Researcher: The target is the Immunity protein 45 domain-containing protein from Mitsuaria sp. 7: MKLIDLPGNVVQIGSIMRVPTVYTYRGDWYPEAIVDLLVFNAQGFSKESATGMIAITGYKAGLINVIFPLASKPAQQFGLSKQWLIDKWTEWVYPAGNVQDVWIRLESQVLEMPDGSVPVPID

The starting nanobody, numbered sequentially, is: QVQLVESGGGLVQAGGSLKVSCAASGREIIFPLMAWFRQAPGKEREFVSGIFLEGITDYADSVKGRFTISRDNTKNTVSLQMDSLKPEDTAVYYCAASPSSFDSIGDPRGYRYWGQGTQVTVSS

The predicted pose of the binder on its target:
């Protein structure tokens, strides 16, 4: 779904945003098809840090894209405020982009256990 | 308010070395991307070197092998060690920082915060 159409005000940790981008090469501007960003808990980086986003596609995959300040937190729970993110998109995330073109998926894909598998107990 | 302050510029002979440094003040903010740009009189500002939070670096071809960028994430500082300096390295060197690493490392439009610059002069 579009980020702007997400119900409620909380972007949850583990959400994946898909962002159309541009980049420069040899002085010319190019669209870089798509960059996917994972929302993660960044509180360990400083006492002013809340959530962040890490790139999971493209040549920057595995690099932290942004660490958001405490002001980005929703009032009553840990996460990323959707309204704060929309309001601060050009300041904090992507000045050349439009937040209305951002897509979001609220759940990461995980490998499913094979049929008939039994969880291994933690001893 | 975030403010970037450069230091360590000066006059040096060709073939010499110089280190410039930049510190962020005002707030504890973590910058995924920090960089050095330079501007010589009558020329456009150009990318010199950049560094990601994770320590990955990039360099303009004209300085590759002579300059080394580094950062101290605990102090939110970035430094540029400049060796084998040439007269064409003479410029005002600007520290830059971005709250995100979304834009190309060499694109000045991707940097939200800029220092006032420090003069580096290389005599022949």
């Amino acid at each position: 779904m579009k980020l702007i159409d997400l119900p409620g005000n909380v972007v949850q940790i583990g959400s994946i945003m898909r962002v159309p981008t541009v980049y420069t090469y040899r002085g010319d501007w190019y669209p870089e098809a798509i960059v996917d960003l994972l929302v993660f808990n960044a509180q360990g980086f400083s006492k002013e840090s809340a959530t962040g986003m890490i790139a999971i596609t493209g040549y920057k995959a595995g690099l932290i894209n942004v660490i958001f300040p405490l002001a980005s937190k929703p009032a009553q729970q840990f996460g990323l405020s959707k309204q704060w993110l929309i309001d601060k998109w050009t300041e904090w995330v992507y000045p050349a982009g439009n937040v209305q073109d951002v897509w979001i998926r609220l759940e990461s894909q995980v490998l499913e256990m094979p049929d008939g598998s039994v969880p291994v107990p933690i001893d | 308010q975030v403010q970037l302050v450069e230091s360590g510029g000066g006059l040096v002979q060709a073939g010499g070395s110089l280190k410039v440094s930049c510190a962020a003040s005002g707030r504890e903010i973590i910058f995924p991307l920090m960089a050095w740009f330079r501007q010589a009189p009558g020329k456009e500002r150009e990318f010199v070197s950049g560094i990601f939070l994770e320590g990955i670096t990039d360099y303009a071809d004209s300085v590759k092998g002579r300059f080394t960028i580094s950062r101290d994430n605990t102090k939110n500082t970035v430094s540029l060690q400049m060796d084998s300096l040439k007269p064409e390295d003479t410029a005002v060197y600007y520290c830059a920082a971005s709250p995100s690493s979304f834009d190309s490392i060499g694109d000045p439009r991707g940097y939200r915060y800029w220092g006032q610059g420090t003069q580096v002069t290389v005599s022949s």

Modeller: Every structure and outcome here comes from a computed prediction, not from a measurement.

Researcher: Were the binder to carry E54I, how would it fare?

Modeller: Likely far worse than the start. In CDR2, E54 rests against target L63 and hydrogen-bonds to the backbone of target I64. Isoleucine's side chain cannot make that bond, which may be why no reliable binding position emerges.

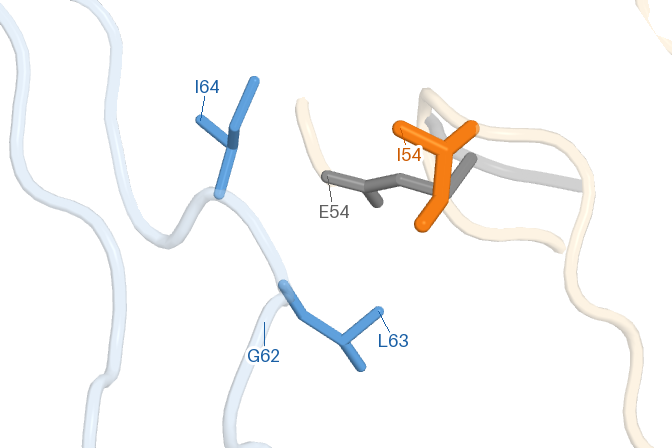
E54I beside target G62, L63 and I64, with the old side chain gray, the new one orange and target residues blue. These views use one predicted model apiece and draw its polar contacts as dashes; the text goes by what most predictions agree on, which may be fewer bonds.

Researcher: Rate I30V/E54V/D107V: helps, hurts, or neutral?

Modeller: It is predicted to hurt. In CDR1, V30 keeps the contact with target I67 and adds target F45, while CDR3 position 107 still just grazes target T24. V54 loses the hydrogen bond and most of its contact with target L63, making it the likeliest cause, though the replacements come together.

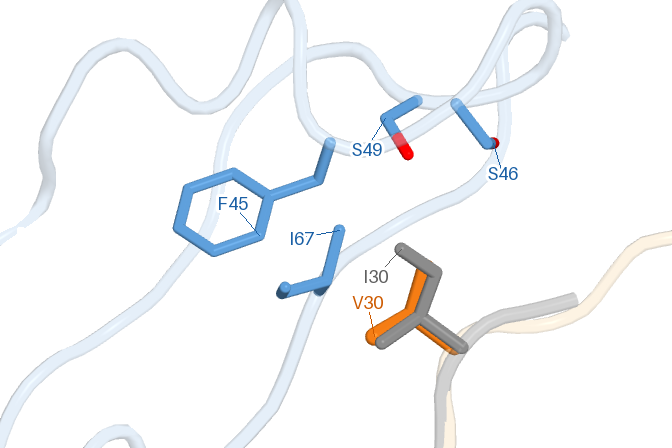
I30V near target F45, S46, S49 and I67.

Researcher: Is the F52L mutant worse at binding than the running best?

Modeller: No, it is predicted to be equivalent. F52 in CDR2 lies against target K60 and L63, whereas leucine only brushes L63. Binder F102 also loses its backbone hydrogen bond to target K60, apparently at little cost.

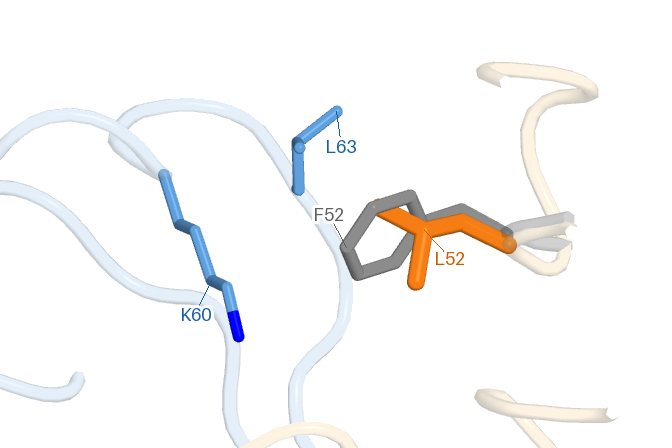
F52L beside target K60 and L63.

Researcher: How would the binder fare with S100V?

Modeller: Likely far worse. S100 in CDR3 sits against target V66 and V93 and hydrogen-bonds to the latter's backbone. With valine the binder cannot be placed reliably, which suggests that the hydroxyl matters.

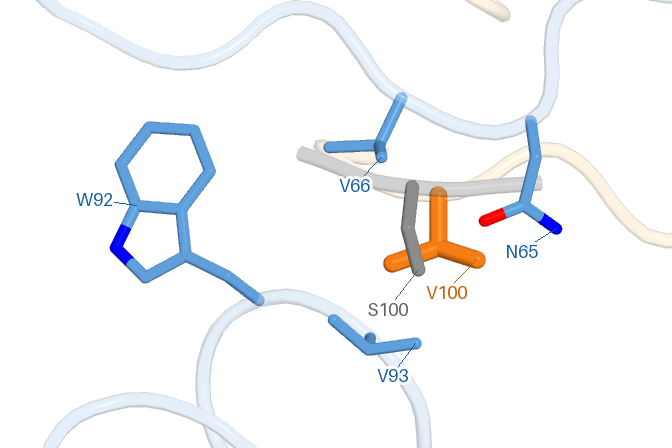
S100V among target N65, V66, W92 and V93.

Researcher: Does R109L help, hurt, or make no difference?

Modeller: It is neutral in the prediction. R109 in CDR3 only skims target T24 and W29, and leucine makes no lasting contact, so there seems little to lose.

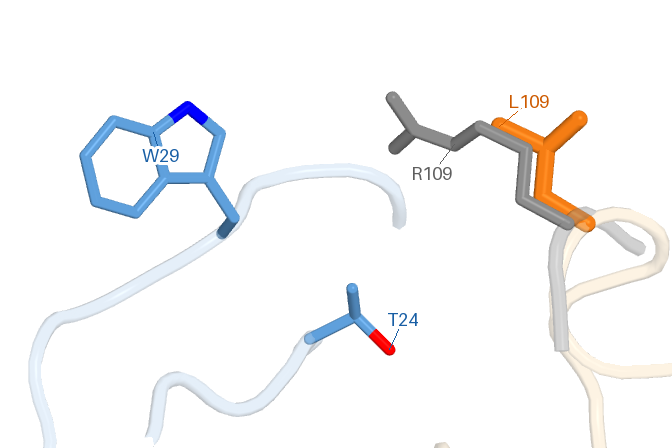
R109L near target T24 and W29.

Researcher: Does E54L bind worse than the running best?

Modeller: Yes, it is predicted to be far worse, with no dependable pose. All three hydrophobic replacements remove the hydrogen bond to target I64, so a greasy side chain beside target L63 seems no substitute.

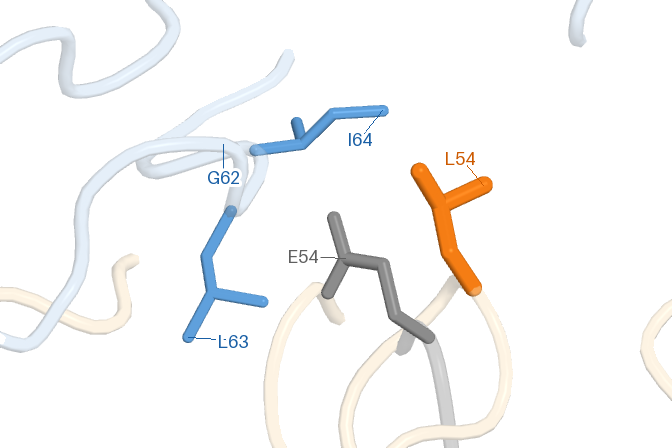
E54L beside target G62, L63 and I64.

Researcher: Were the binder to carry P32A, how would it compare?

Modeller: Likely better, and it becomes the running best. P32 in CDR1 presses against target N65, while alanine only grazes target I64 and N65. Binder F102 loses contact with target T21, and binder E28 nears the like-charged target E48, so the contacts don't explain the gain.

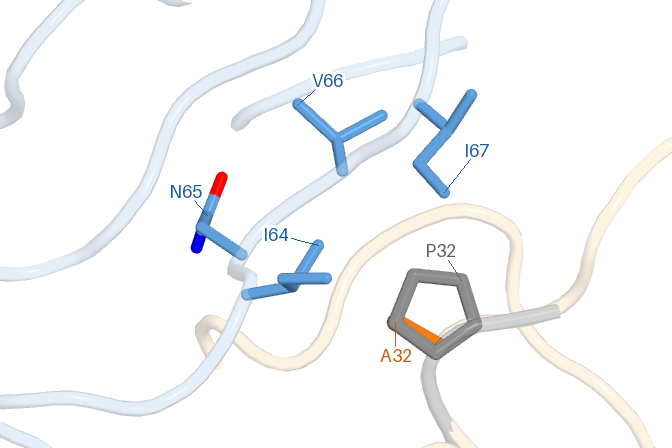
P32A beside target I64, N65, V66 and I67.

Researcher: How do you rate S100R?

Modeller: It is expected to hurt greatly, and the complex has no trustworthy arrangement. Serine fits among target N65, V66 and V93, where arginine is probably too bulky to preserve the backbone hydrogen bond.

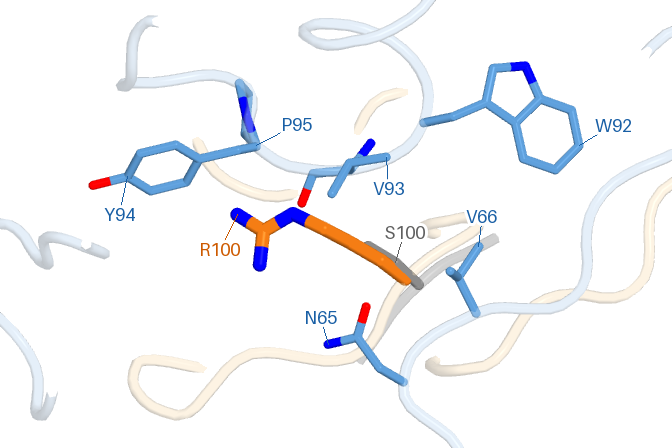
S100R among target N65, V66, W92 and V93.

Researcher: Is the S104D mutant worse than the running best?

Modeller: No, it is predicted to be better, and is kept alongside P32A. S104 in CDR3 hardly reaches target Y59 and K60. Aspartate settles against target T24 and Y25, hydrogen-bonding to T24 and the backbones of target Y25 and R26, plausibly because its carboxylate can accept several bonds. Target R26 also gains a salt bridge with binder D58 and a hydrogen bond to the backbone of binder Y59.

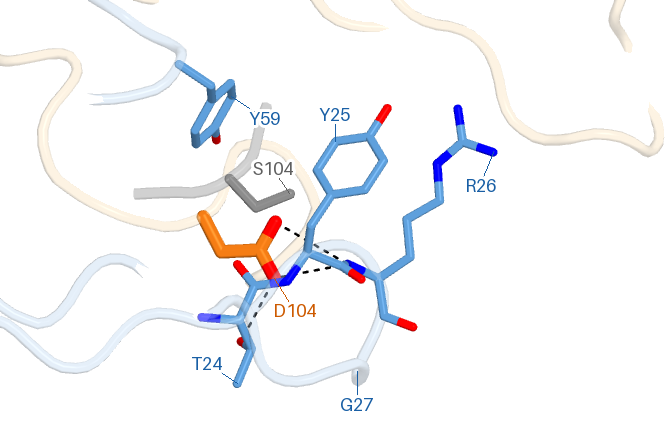
S104D beside target T24, Y25, R26 and G27.

Researcher: How would P99K fare against that design?

Modeller: Likely on par, so it is not kept. Lysine at this CDR3 position retains proline's contact with target W92 and adds a salt bridge to target E91. Losses may offset that: binder R112 leaves target E91, and binder D104 loses its bond to the backbone of target Y25.

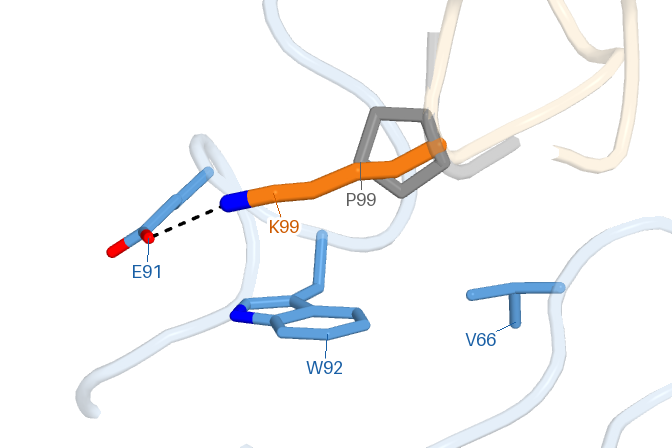
P99K near target V66, E91 and W92.

Researcher: Rate D107E: helps, hurts, or neutral?

Modeller: Neutral, as modelled. Either acid scarcely meets target T24. Binder D104 loses its two bonds to the target backbone, yet no clear penalty follows.

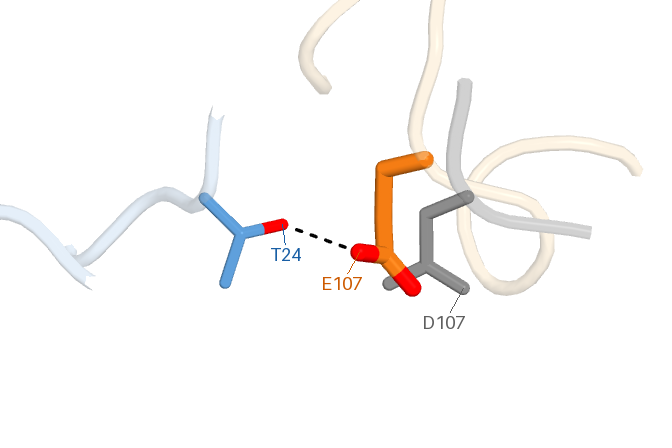
D107E near target T24.

Researcher: Is D104L worse at binding than the running best?

Modeller: Yes, it is predicted to be worse. Leucine touches target Y30 but gives up aspartate's hydrogen bonds, and binder D58 and Y59 lose their links to target R26. This target loop appears to prefer a polar partner.

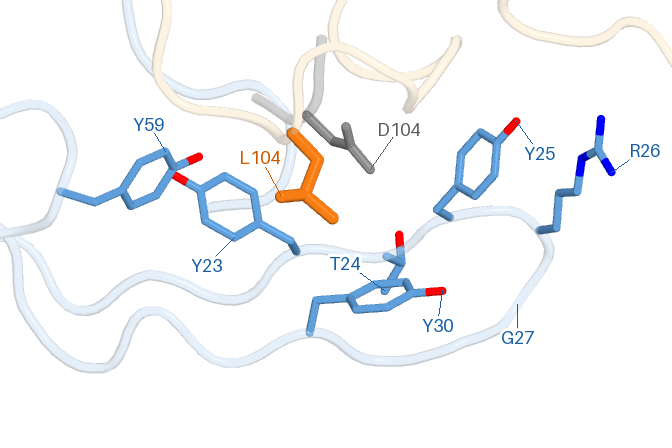
D104L near target T24, Y25, R26 and Y30.

Researcher: Were the binder to carry P99K/S100T/F102M, how would it fare?

Modeller: Likely better, and all three join the running best. K99 forms the salt bridge with target E91. T100 retains a hydroxyl and the bond to target V93, hydrogen-bonds to target N65, and trades contact with target V66 for P95. Flexible M102 keeps phenylalanine's hydrophobic contacts with target V35, L37 and Y94, though not those with V19 and T21. P99K alone is neutral and the other two are not isolated, so the credit belongs to the set.

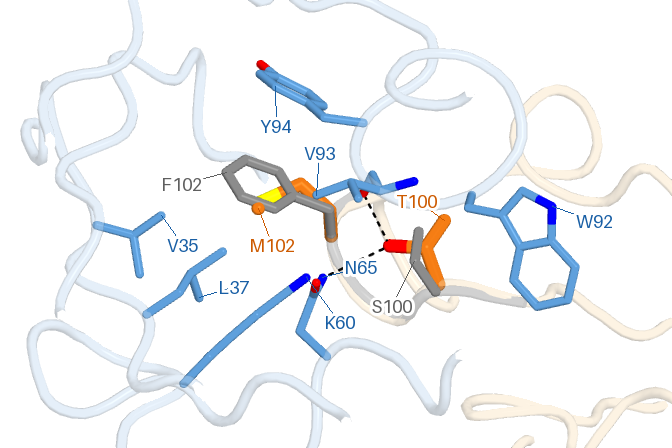
F102M and S100T among target V35, L37, N65, V93 and Y94.

Researcher: Does A32L help, hurt, or make no difference?

Modeller: It is predicted to hurt greatly. Alanine lightly touches target I64 and N65, while leucine holds no stable contact. Binder I30, F47 and L53 lose target I67, R26 and F45 respectively, as binder R27 and F31 find new contacts. The extra bulk may shift how the binder sits.

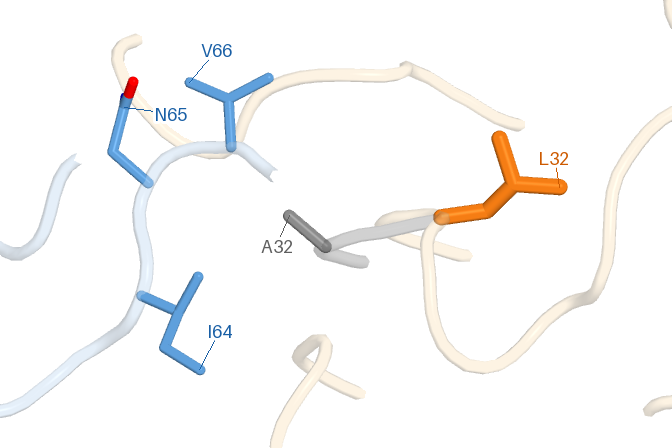
A32L beside target I64, N65 and V66.

Researcher: Is the F52Y mutant worse than the running best?

Modeller: No, it is computed to be equivalent, and is not kept. Both rings lean on target L63, and the added hydroxyl gains no target partner.

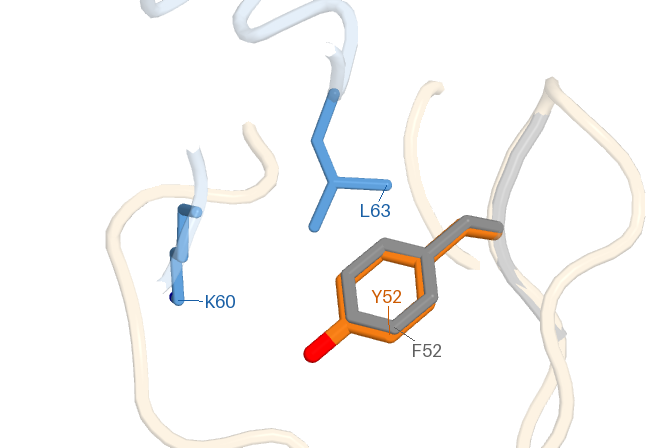
F52Y beside target K60 and L63.

Researcher: How would I30V fare by itself?

Modeller: Likely on par, so I30 stays. Both side chains rest on target I67, suggesting that isoleucine's extra carbon adds little.

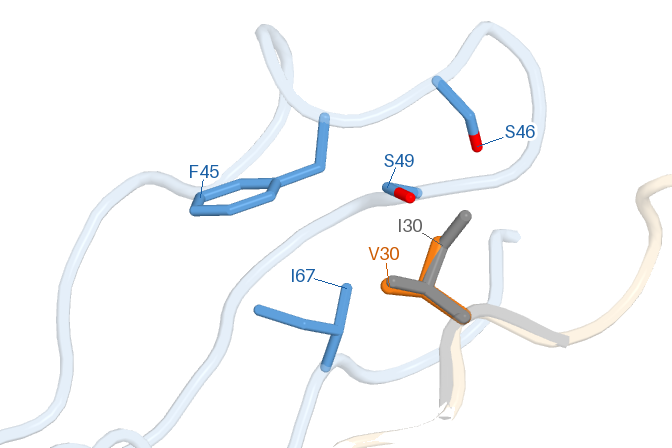
I30V near target F45, S46, S49 and I67.

Researcher: Which design is best overall?

Modeller: The one carrying P32A/P99K/S100T/F102M/S104D, predicted to bind far better than the start: QVQLVESGGGLVQAGGSLKVSCAASGREIIFALMAWFRQAPGKEREFVSGIFLEGITDYADSVKGRFTISRDNTKNTVSLQMDSLKPEDTAVYYCAASKTSMDDIGDPRGYRYWGQGTQVTVSS

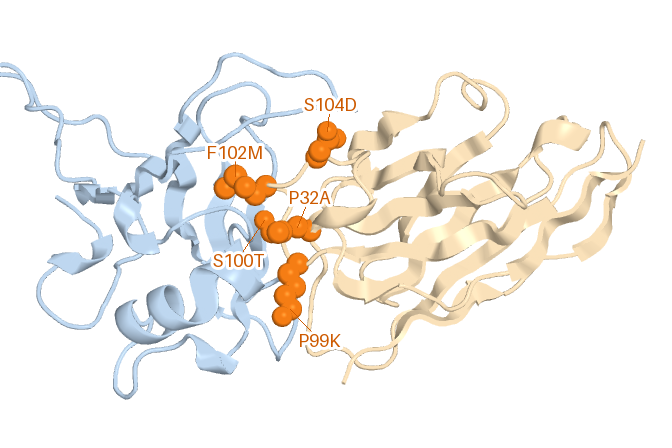
The final complex, with the target pale blue, the binder pale orange and side chains that differ from the start as orange spheres.

Researcher: What does this target want from a binder?

Modeller: The predictions favor side chains that hydrogen-bond to its backbone: glutamate at binder position 54 for target I64, a small hydroxyl residue at 100 for target V93, and aspartate at 104 for the target's T24 to G27 loop, where binder D58 also pairs with R26.

Around those bonds, the favored design sets hydrophobic residues at binder position 102 against target V35, L37 and Y94, at 52 against target L63, and at 30 against target I67. Binder positions 30, 52, 99, 107 and 109 tolerate the single replacements tried. The predictions disfavor aliphatic residues at 54, valine or arginine at 100, leucine at 104, and leucine at 32, where small alanine fares best.